User: A lone tryptophan sits in a helix near the C-terminus of my target, UPF0235 protein DCR14_18880 from Acidimicrobiales, and an antibody Fv is modelled against that patch. How do substitutions change the fit?

The target: MGSTLGPIVVADGANCRVRVRVQPGARRSEVMGVHGDELRVRIASPPVDGRANDALCAFLASVLGVKSREVEVVGGHVSRSKVLRVGASVERVCASLASWIGPDGRSGR

The starting Fv: VH: QVQLQQSGPGLVKPSGTLSLTCAVSGASSEIPYYLSWVRQSPGRGLEWIGGIINDGRTFYSPSLKSRVTMSVDQPKNQFSLHLTSVTAADTAVYYCARKEGIYDYWGQGTLVTVSS VL: DIQLTQSPSSLSVSVGDRVTITCRASQAIYFFLAWYQQKPGKAPKLLLYAASSKPSGVPSRFSGSGSGTDFTLTISSLQPEDFATYYCQHLYYRWFFGGGTKVEIK

The two are predicted to dock like this:
């Protein structure tokens, strides 16, 4: 098994957990990069917890190439710092994120 | 079903501009995704030209950065590639490819010949 | 920039042969390496990601190994449909391709 990109993506059996910091109320959903031990994500949704969490899961499912039901918030439901469970291996999740993040953990903007 | 349909002229004069489009169907234009342009010539194999997220953020190959622009008409899910000041070395088959997780969906390819 | 060096550039082999192709990165890329198969007139097809992980539908005869800088693709018993060109790719937001390895019938 390959190693994670640090503590951001960690194994959870055959699946994984991903630490995410969410900025709701954005015009567009986008991956902003890595900061500390969290993946930073903007979400095009009002800062209403239920809707923002649904939008986050749908967006990351598209980024990761998995079905929406395979991404769920398992920690930090009312916090900007969230933990998601993803129905894919650490290797698959890390490889999927590579297209969105430069080698130094920043988006290329 | 996600499908990528390429279009654009197959013949470009030297010093002119190569212009191609890639129309993506079967996907929401509202959810961000990554699209790459890749070319392949007999002497150079596969070469990444650049990529664009459907919200307009671009990434260009350093060797082509001065001559390439990419753009998107997001409501139409339609992407454009422009390569300026072309020479015979730019003759290649050009592909667009959509990245979804680890999987790629590729366009059919467009042979572009640079000739007078 | 990261450069990927594949070897050999071509192989002349028979059905049933064990095939080994190598890819060396100019600097450590950990497990961020993919392998692609391309047949003439077709777009490349993903075979392996994260050095050794196999997407659904890829036959068991394909396997990968390596981490850091040295990576290997192995076909344990070549089949007629495996005659193709194989590319390694470093899978970050920028796509870096190896020069390719053409696997031809002997």
């Amino acid at each position: 098994m390959g190693s994670t990109l640090g503590p951001i993506v960690v194994a959870d059996g055959a699946n994984c957990r991903v630490r995410v910091r969410v900025q709701p109320g954005a015009r567009r959903s986008e991956v902003m990069g890595v900061h500390g031990d969290e993946l930073r994500v903007r979400i095009a949704s009002p800062p209403v917890d239920g809707r923002a969490n649904d939008a986050l899961c749908a967006f990351l499912a598209s980024v990761l190439g998995v079905k929406s039901r395979e991404v769920e918030v398992v920690g930090g439901h009312v916090s900007r710092s969230k933990v998601l469970r993803v129905g894919a291996s650490v290797e698959r999740v890390c490889a999927s994120l590579a297209s969105w993040i430069g080698p130094d953990g920043r988006s290329g903007r | 079903q996600v499908q990528l349909q390429q279009s654009g002229p197959g013949l470009v004069k030297p010093s002119g501009t190569l212009s191609l489009t890639c129309a993506v169907s079967g996907a929401s234009s509202e959810i961000p995704y990554y699209l790459s342009w890749v070319r392949q010539s007999p002497g150079r194999g596969l070469e990444w030209i650049g990529g664009i997220i459907n919200d307009g953020r671009t990434f260009y190959s350093p060797s082509l950065k001065s001559r390439v622009t990419m753009s998107v008409d997001q409501p139409k899910n339609q992407f454009s590639l422009h390569l300026t000041s072309v020479t015979a070395a730019d003759t290649a088959v050009y592909y667009c490819a959509r990245k979804e997780g680890i999987y790629d969906y590729w366009g059919q390819g467009t042979l572009v010949t640079v000739s007078s | 920039d990261i450069q990927l060096t594949q070897s050999p550039s071509s192989l002349s082999v028979s059905v049933g042969d064990r095939v080994t192709i190598t890819c060396r990165a100019s600097q450590a890329i950990y497990f961020f390496l993919a392998w692609y198969q391309q047949k003439p007139g077709k777009a490349p097809k993903l075979l392996l990601y994260a050095a050794s992980s196999k997407p659904s539908g890829v036959p068991s005869r394909f396997s990968g190994s390596g981490s850091g800088t040295d990576f290997t693709l192995t076909i344990s018993s070549l089949q007629p449909e495996d005659f193709a060109t194989y590319y390694c790719q470093h899978l970050y937001y920028r796509w870096f391709f190896g020069g390719g390895t053409k696997v031809e019938i002997k």

Reply: Every structure and outcome here is a model's prediction, untested by experiment. Numbering is sequential along each chain. HC and LC mark heavy- and light-chain residues, and unmarked residues are the target's. Each round is compared with the parent sequence, the best design so far.

User: What do LC Y49N, LC Y92G and LC Y93M do together?

Reply: They are predicted to destabilize the complex severely. In the parent sequence, framework residue LC Y49 rests against R92, while in CDR-L3, LC Y92 covers G102 and P103 and LC Y93 forms a backbone hydrogen bond with A98. The variant has no reliable pose. Losing three aromatic rings may cost too much packing, but their effects can't be separated.

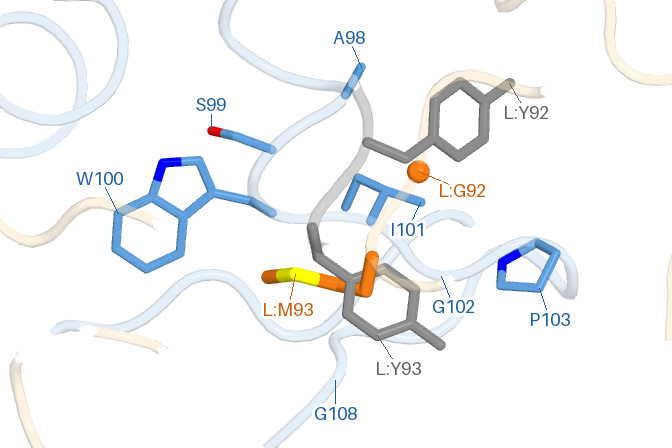
LC Y93M and LC Y92G near A98, G102 and P103, with old side chains gray, new ones orange and target residues blue. The close-ups each come from a single predicted structure, whose polar contacts are dashed; the text follows the consensus of the predictions, so the two can differ.

User: And LC R94L, in CDR-L3?

Reply: Predicted affinity falls. LC R94 has no persistent contact with the target, and the leucine variant cannot be placed with confidence, so the contacts leave this unexplained.

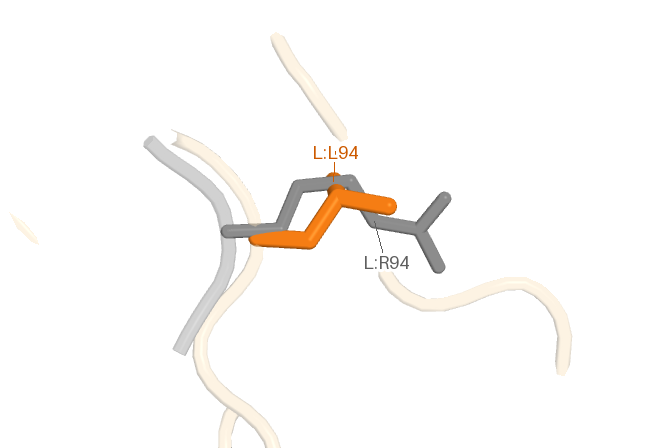
LC R94L, with no target residue close enough to draw.

User: What about HC R57L, in CDR-H2?

Reply: It scores far below the parent sequence. HC R57 lies near the like-charged R109, so removing its charge might seem helpful, yet the pose becomes uncertain. Arginine's reach or hydrogen-bonding capacity may matter more than the repulsion.

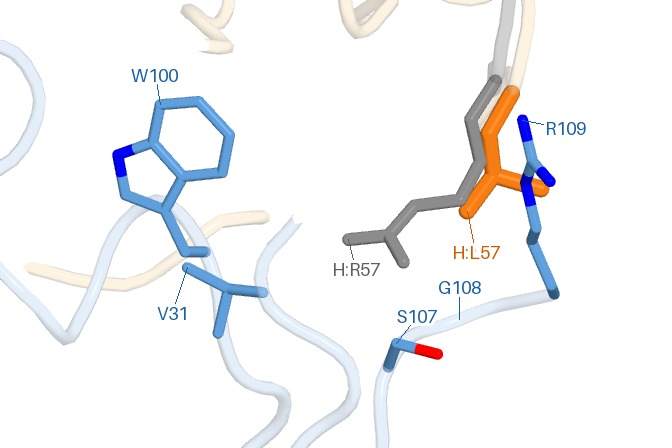
HC R57L laid onto the earlier pose, beside W100, S107 and R109.

User: Next, HC I31D, HC I102W and LC Y49Q?

Reply: Predicted affinity falls sharply. HC I31 in CDR-H1 only grazes F59 and S62, but HC I102 in CDR-H3 fits against R92 and A95, its backbone hydrogen-bonding to S96. LC Y49 also leans on R92. No dependable pose remains. Tryptophan could crowd this helix face, though any of the three may be responsible.

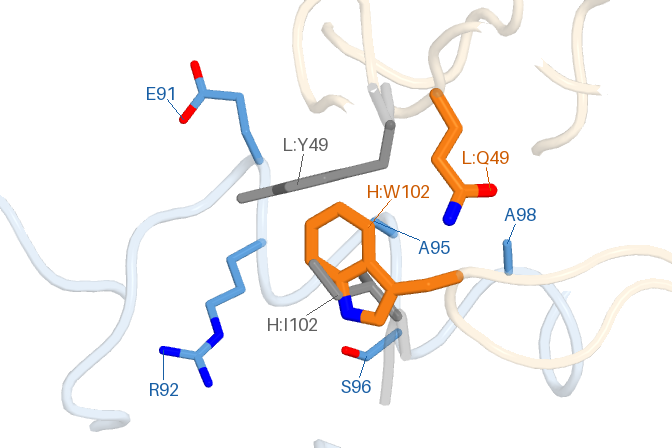
HC I102W and LC Y49Q near R92, A95 and S96.

User: How do HC Y34F, HC R57W and HC K99T fare?

Reply: The trio scores far below the parent sequence, with no clear binding mode. Beforehand, HC Y34 in CDR-H1 brushes W100, HC K99 in CDR-H3 lies against S99, and HC R57 sits near R109. A hydroxyl and two positive charges go at once, so the cause is ambiguous.

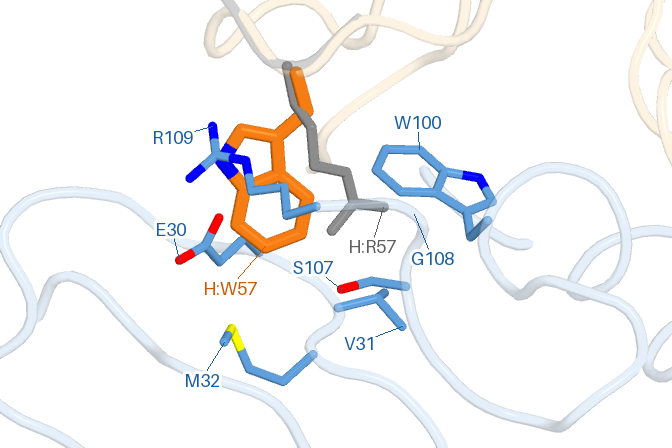
HC R57W superimposed on the earlier pose, near W100, S107 and R109.

User: What does LC Y49W do alone?

Reply: It is predicted to destabilize the complex strongly. The tyrosine's packing against R92 gives way to an unresolved pose. Aromatic character is evidently not enough, and tyrosine's size or hydroxyl may suit this spot better.

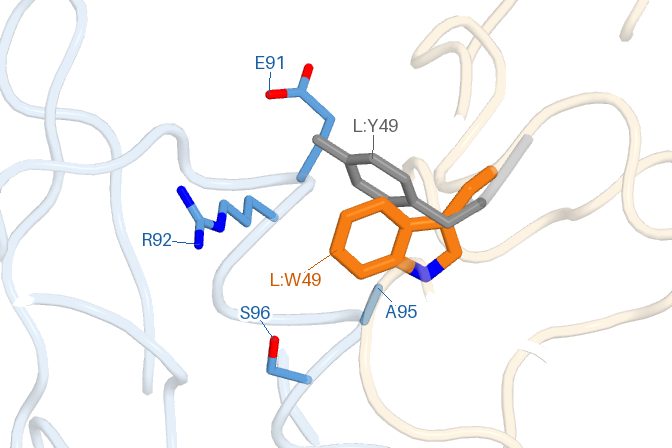
LC Y49W beside E91, R92 and A95.

User: And HC D55E with LC F32W and LC Y93M?

Reply: Predicted affinity drops steeply. HC D55 in CDR-H2 touches R28 near the like-charged E30, LC F32 in CDR-L1 covers C94 and A98, and LC Y93 bonds to the A98 backbone. The variant's placement is uncertain. Two side chains grow, so crowding is possible, but none is tested alone.

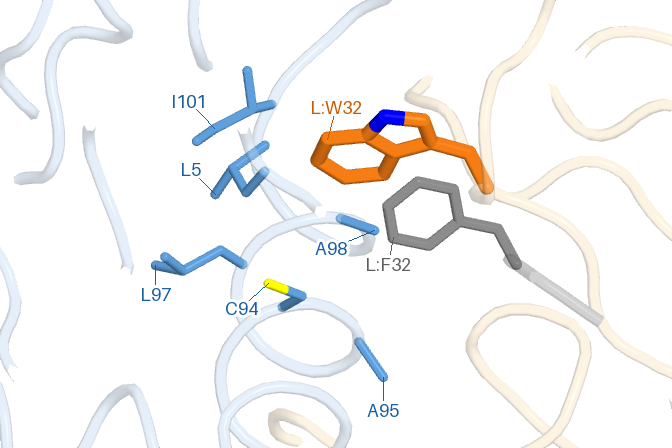
LC F32W near C94, A95 and A98.

User: What happens with HC K99G?

Reply: It scores far below the parent sequence, and the model settles on no pose. Glycine removes the side chain that meets S99 and may also loosen CDR-H3.

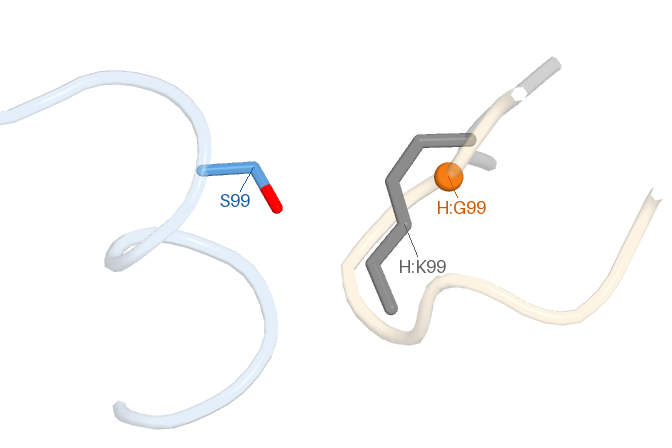
HC K99G overlaid on the earlier pose, next to S99.

User: How about LC L91Y, LC Y92F and LC Y93G?

Reply: Predicted affinity falls. These CDR-L3 neighbours originally skim A95 and A98 (LC L91), cover G102 and P103 (LC Y92), and bond to the A98 backbone (LC Y93). The new arrangement can't be trusted. Added bulk or glycine's flexibility could disturb the loop, but the round isolates neither.

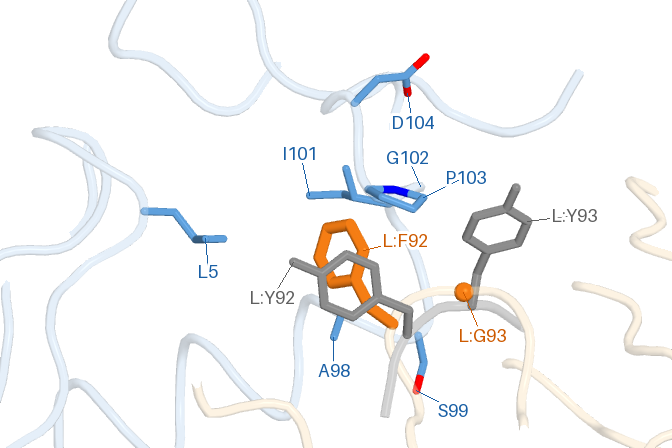
LC Y92F and LC Y93G laid onto the earlier pose, near A98, G102 and P103.

User: And HC Y103Q, LC F32I and LC Y92F?

Reply: This combination scores above the parent sequence, and all three carry forward. In CDR-H3, HC Y103 only grazes R92, and the glutamine makes no lasting contact. LC I32 keeps C94 but lets go of A98, while LC F92 trades G102 and P103 for M1 and I101.

The pose shifts too. HC P32 gains packing on S62 and V63, and HC Y34 on S99. HC F59 leaves G108, and the backbone hydrogen bonds from HC G101 to V63 and HC I102 to S96 disappear. Better nonpolar fit may outweigh those losses, though no single substitution can take the credit.

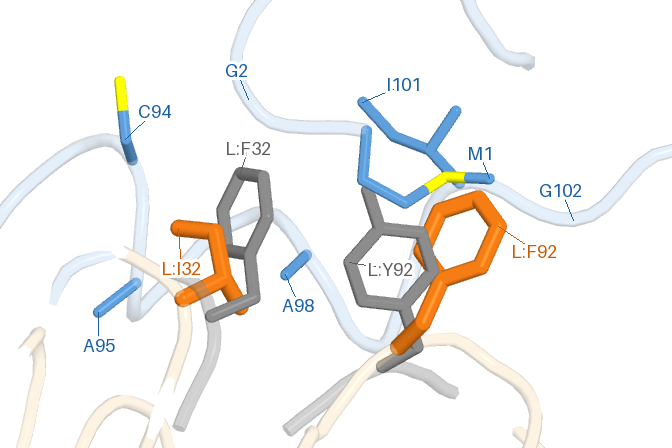
LC Y92F and LC F32I near M1, C94 and I101.

User: What does HC Y34L do?

Reply: It is predicted to destabilize the complex greatly. The tyrosine now lies against S99, and with leucine the pose is indeterminate. A shorter, wholly nonpolar side chain may be a poor partner for that serine.

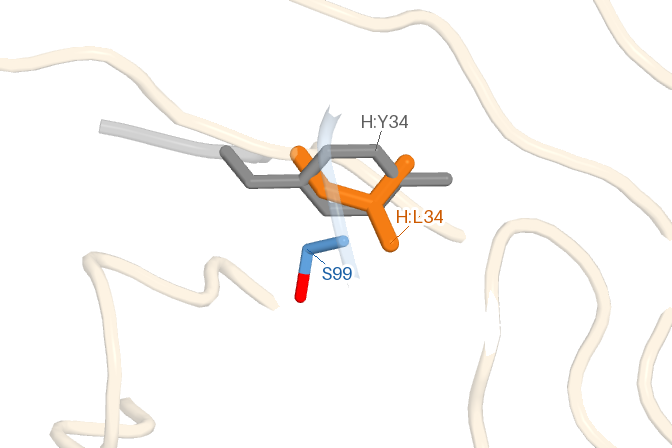
HC Y34L beside S99.

User: And HC I53V, in CDR-H2?

Reply: Predicted affinity falls sharply. HC I53 presses against W100, whereas the valine variant has no credible pose. Valine is just one carbon smaller, which suggests that the fit against the indole ring is exacting.

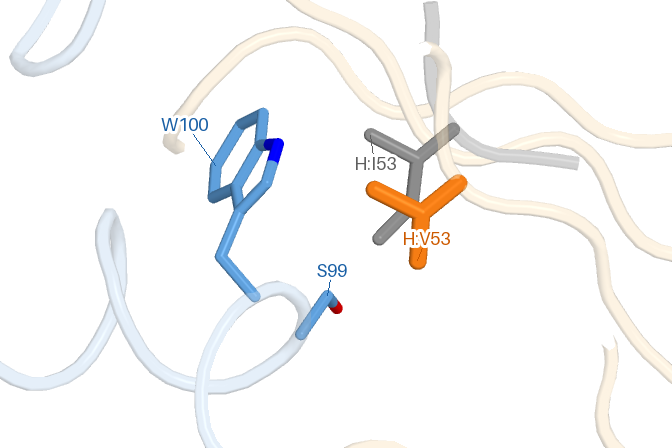
HC I53V near S99 and W100.

User: What about HC P32A, in CDR-H1?

Reply: It scores far above the parent sequence and is kept. Alanine retains proline's packing on S62, V63 and W100 and adds a backbone hydrogen bond to S62. Proline lacks an amide hydrogen, so freeing that donor plausibly explains the gain. The HC E30 backbone also bonds to S62. Elsewhere, HC R57 exchanges a hydrogen bond to the W100 backbone for bonding to the S107 backbone and side chain, and LC Y93 loses touch with P103.

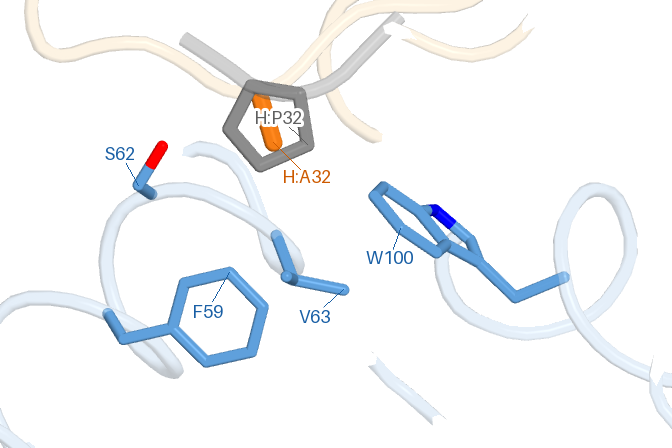
HC P32A near S62, V63 and W100.

User: How does LC Y30E, in CDR-L1, fare?

Reply: Predicted affinity rises, and it joins the parent sequence. The tyrosine lies against G2 and S3. Glutamate keeps the S3 contact and adds a hydrogen bond there, a natural pairing of carboxylate and serine. Distant changes may contribute as well: HC D55 gains a salt bridge with R109, and HC R57 regains the W100 backbone bond and packs against S107, though it loses the bond to that side chain.

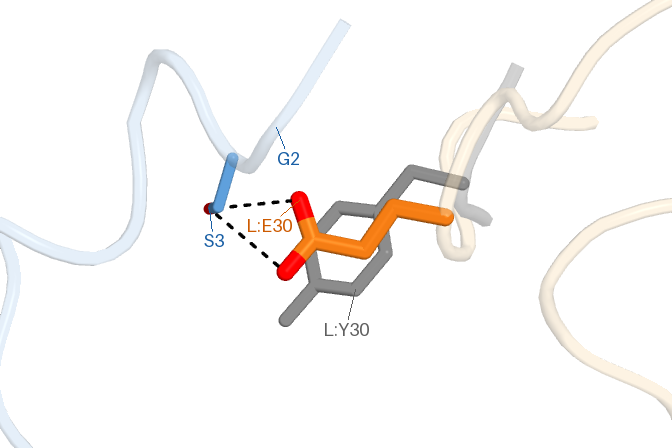
LC Y30E beside G2 and S3.

User: And HC R57Y?

Reply: This is predicted to destabilize the complex severely, leaving no reliable pose. The arginine hydrogen-bonds to the W100 and S107 backbones and lies along S107 and R109. Tyrosine, like leucine and tryptophan earlier, probably cannot reproduce the guanidinium group's reach to several backbone oxygens.

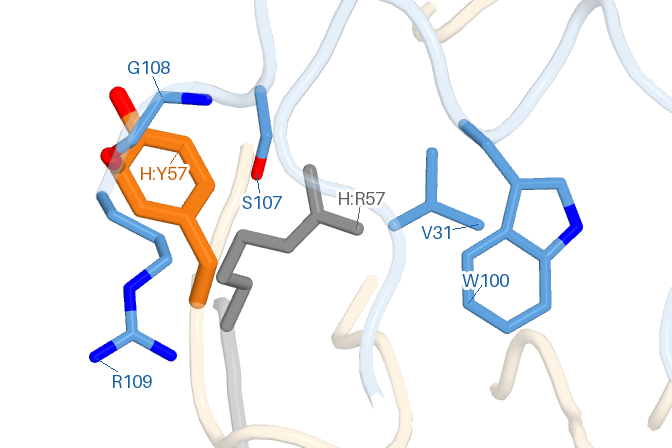
HC R57Y superimposed on the earlier pose, near W100, S107 and R109.

User: What do HC I53L, HC G101N and LC F92L do?

Reply: Together they score below the parent sequence. HC L53 still meets W100. In CDR-H3, HC G101 only skims V63, L64, G65 and S96, whereas asparagine packs against L64 and G65 and hydrogen-bonds to R92. LC L92 keeps A98, I101 and P103 but loses the phenylalanine's contacts with T4 and G102.

HC R57 regains its bond to the S107 side chain but loses the W100 backbone, HC A32 stops packing against S62, and the salt bridge from HC D55 to R109 breaks. These losses seem to outweigh the gains, with no one substitution clearly to blame.

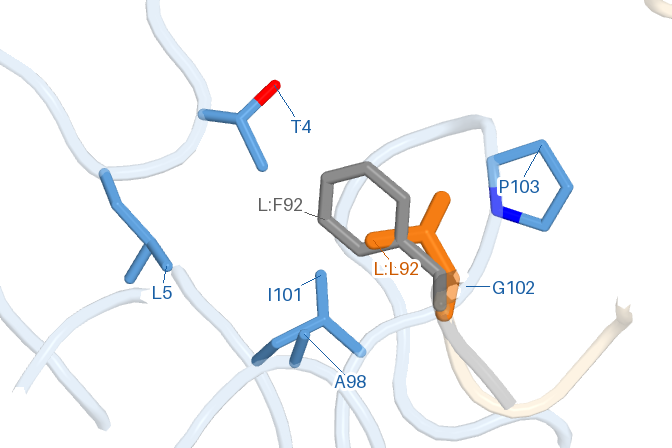
LC F92L near T4, A98, I101, G102 and P103.

User: Which design comes out best?

Reply: The one carrying HC P32A, HC Y103Q, LC Y30E, LC F32I and LC Y92F. It scores far above the starting Fv, and its interface is modelled with confidence.

Its sequence: VH: QVQLQQSGPGLVKPSGTLSLTCAVSGASSEIAYYLSWVRQSPGRGLEWIGGIINDGRTFYSPSLKSRVTMSVDQPKNQFSLHLTSVTAADTAVYYCARKEGIQDYWGQGTLVTVSS VL: DIQLTQSPSSLSVSVGDRVTITCRASQAIEFILAWYQQKPGKAPKLLLYAASSKPSGVPSRFSGSGSGTDFTLTISSLQPEDFATYYCQHLFYRWFFGGGTKVEIK

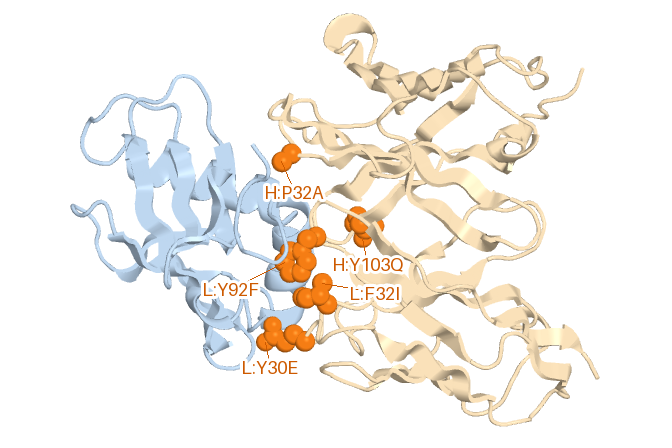
The final complex, with the target pale blue, the binder pale orange and side chains that differ from the start as orange spheres.

User: So what does this target want from a binder?

Reply: The predictions favor close nonpolar packing around W100, from isoleucine at HC 53 and alanine at HC 32, whose backbone is free to bond to S62. Along the same helix as W100, they favor HC Y34 near S99, and HC I102 and LC Y49 against R92.

The target's C-terminal loop is met by aromatic LC F92 and LC Y93, and by polar groups: HC R57 for the W100 and S107 backbones and HC D55 for R109. Near the N-terminus, a hydrogen-bond acceptor such as LC E30 suits S3.

The predictions disfavor proline at HC 32, smaller side chains at HC 34, HC 53 or HC 99, tryptophan at LC 49, and leucine at LC 94. They also argue against swapping HC R57 for a hydrophobic or aromatic residue, even with a like charge nearby.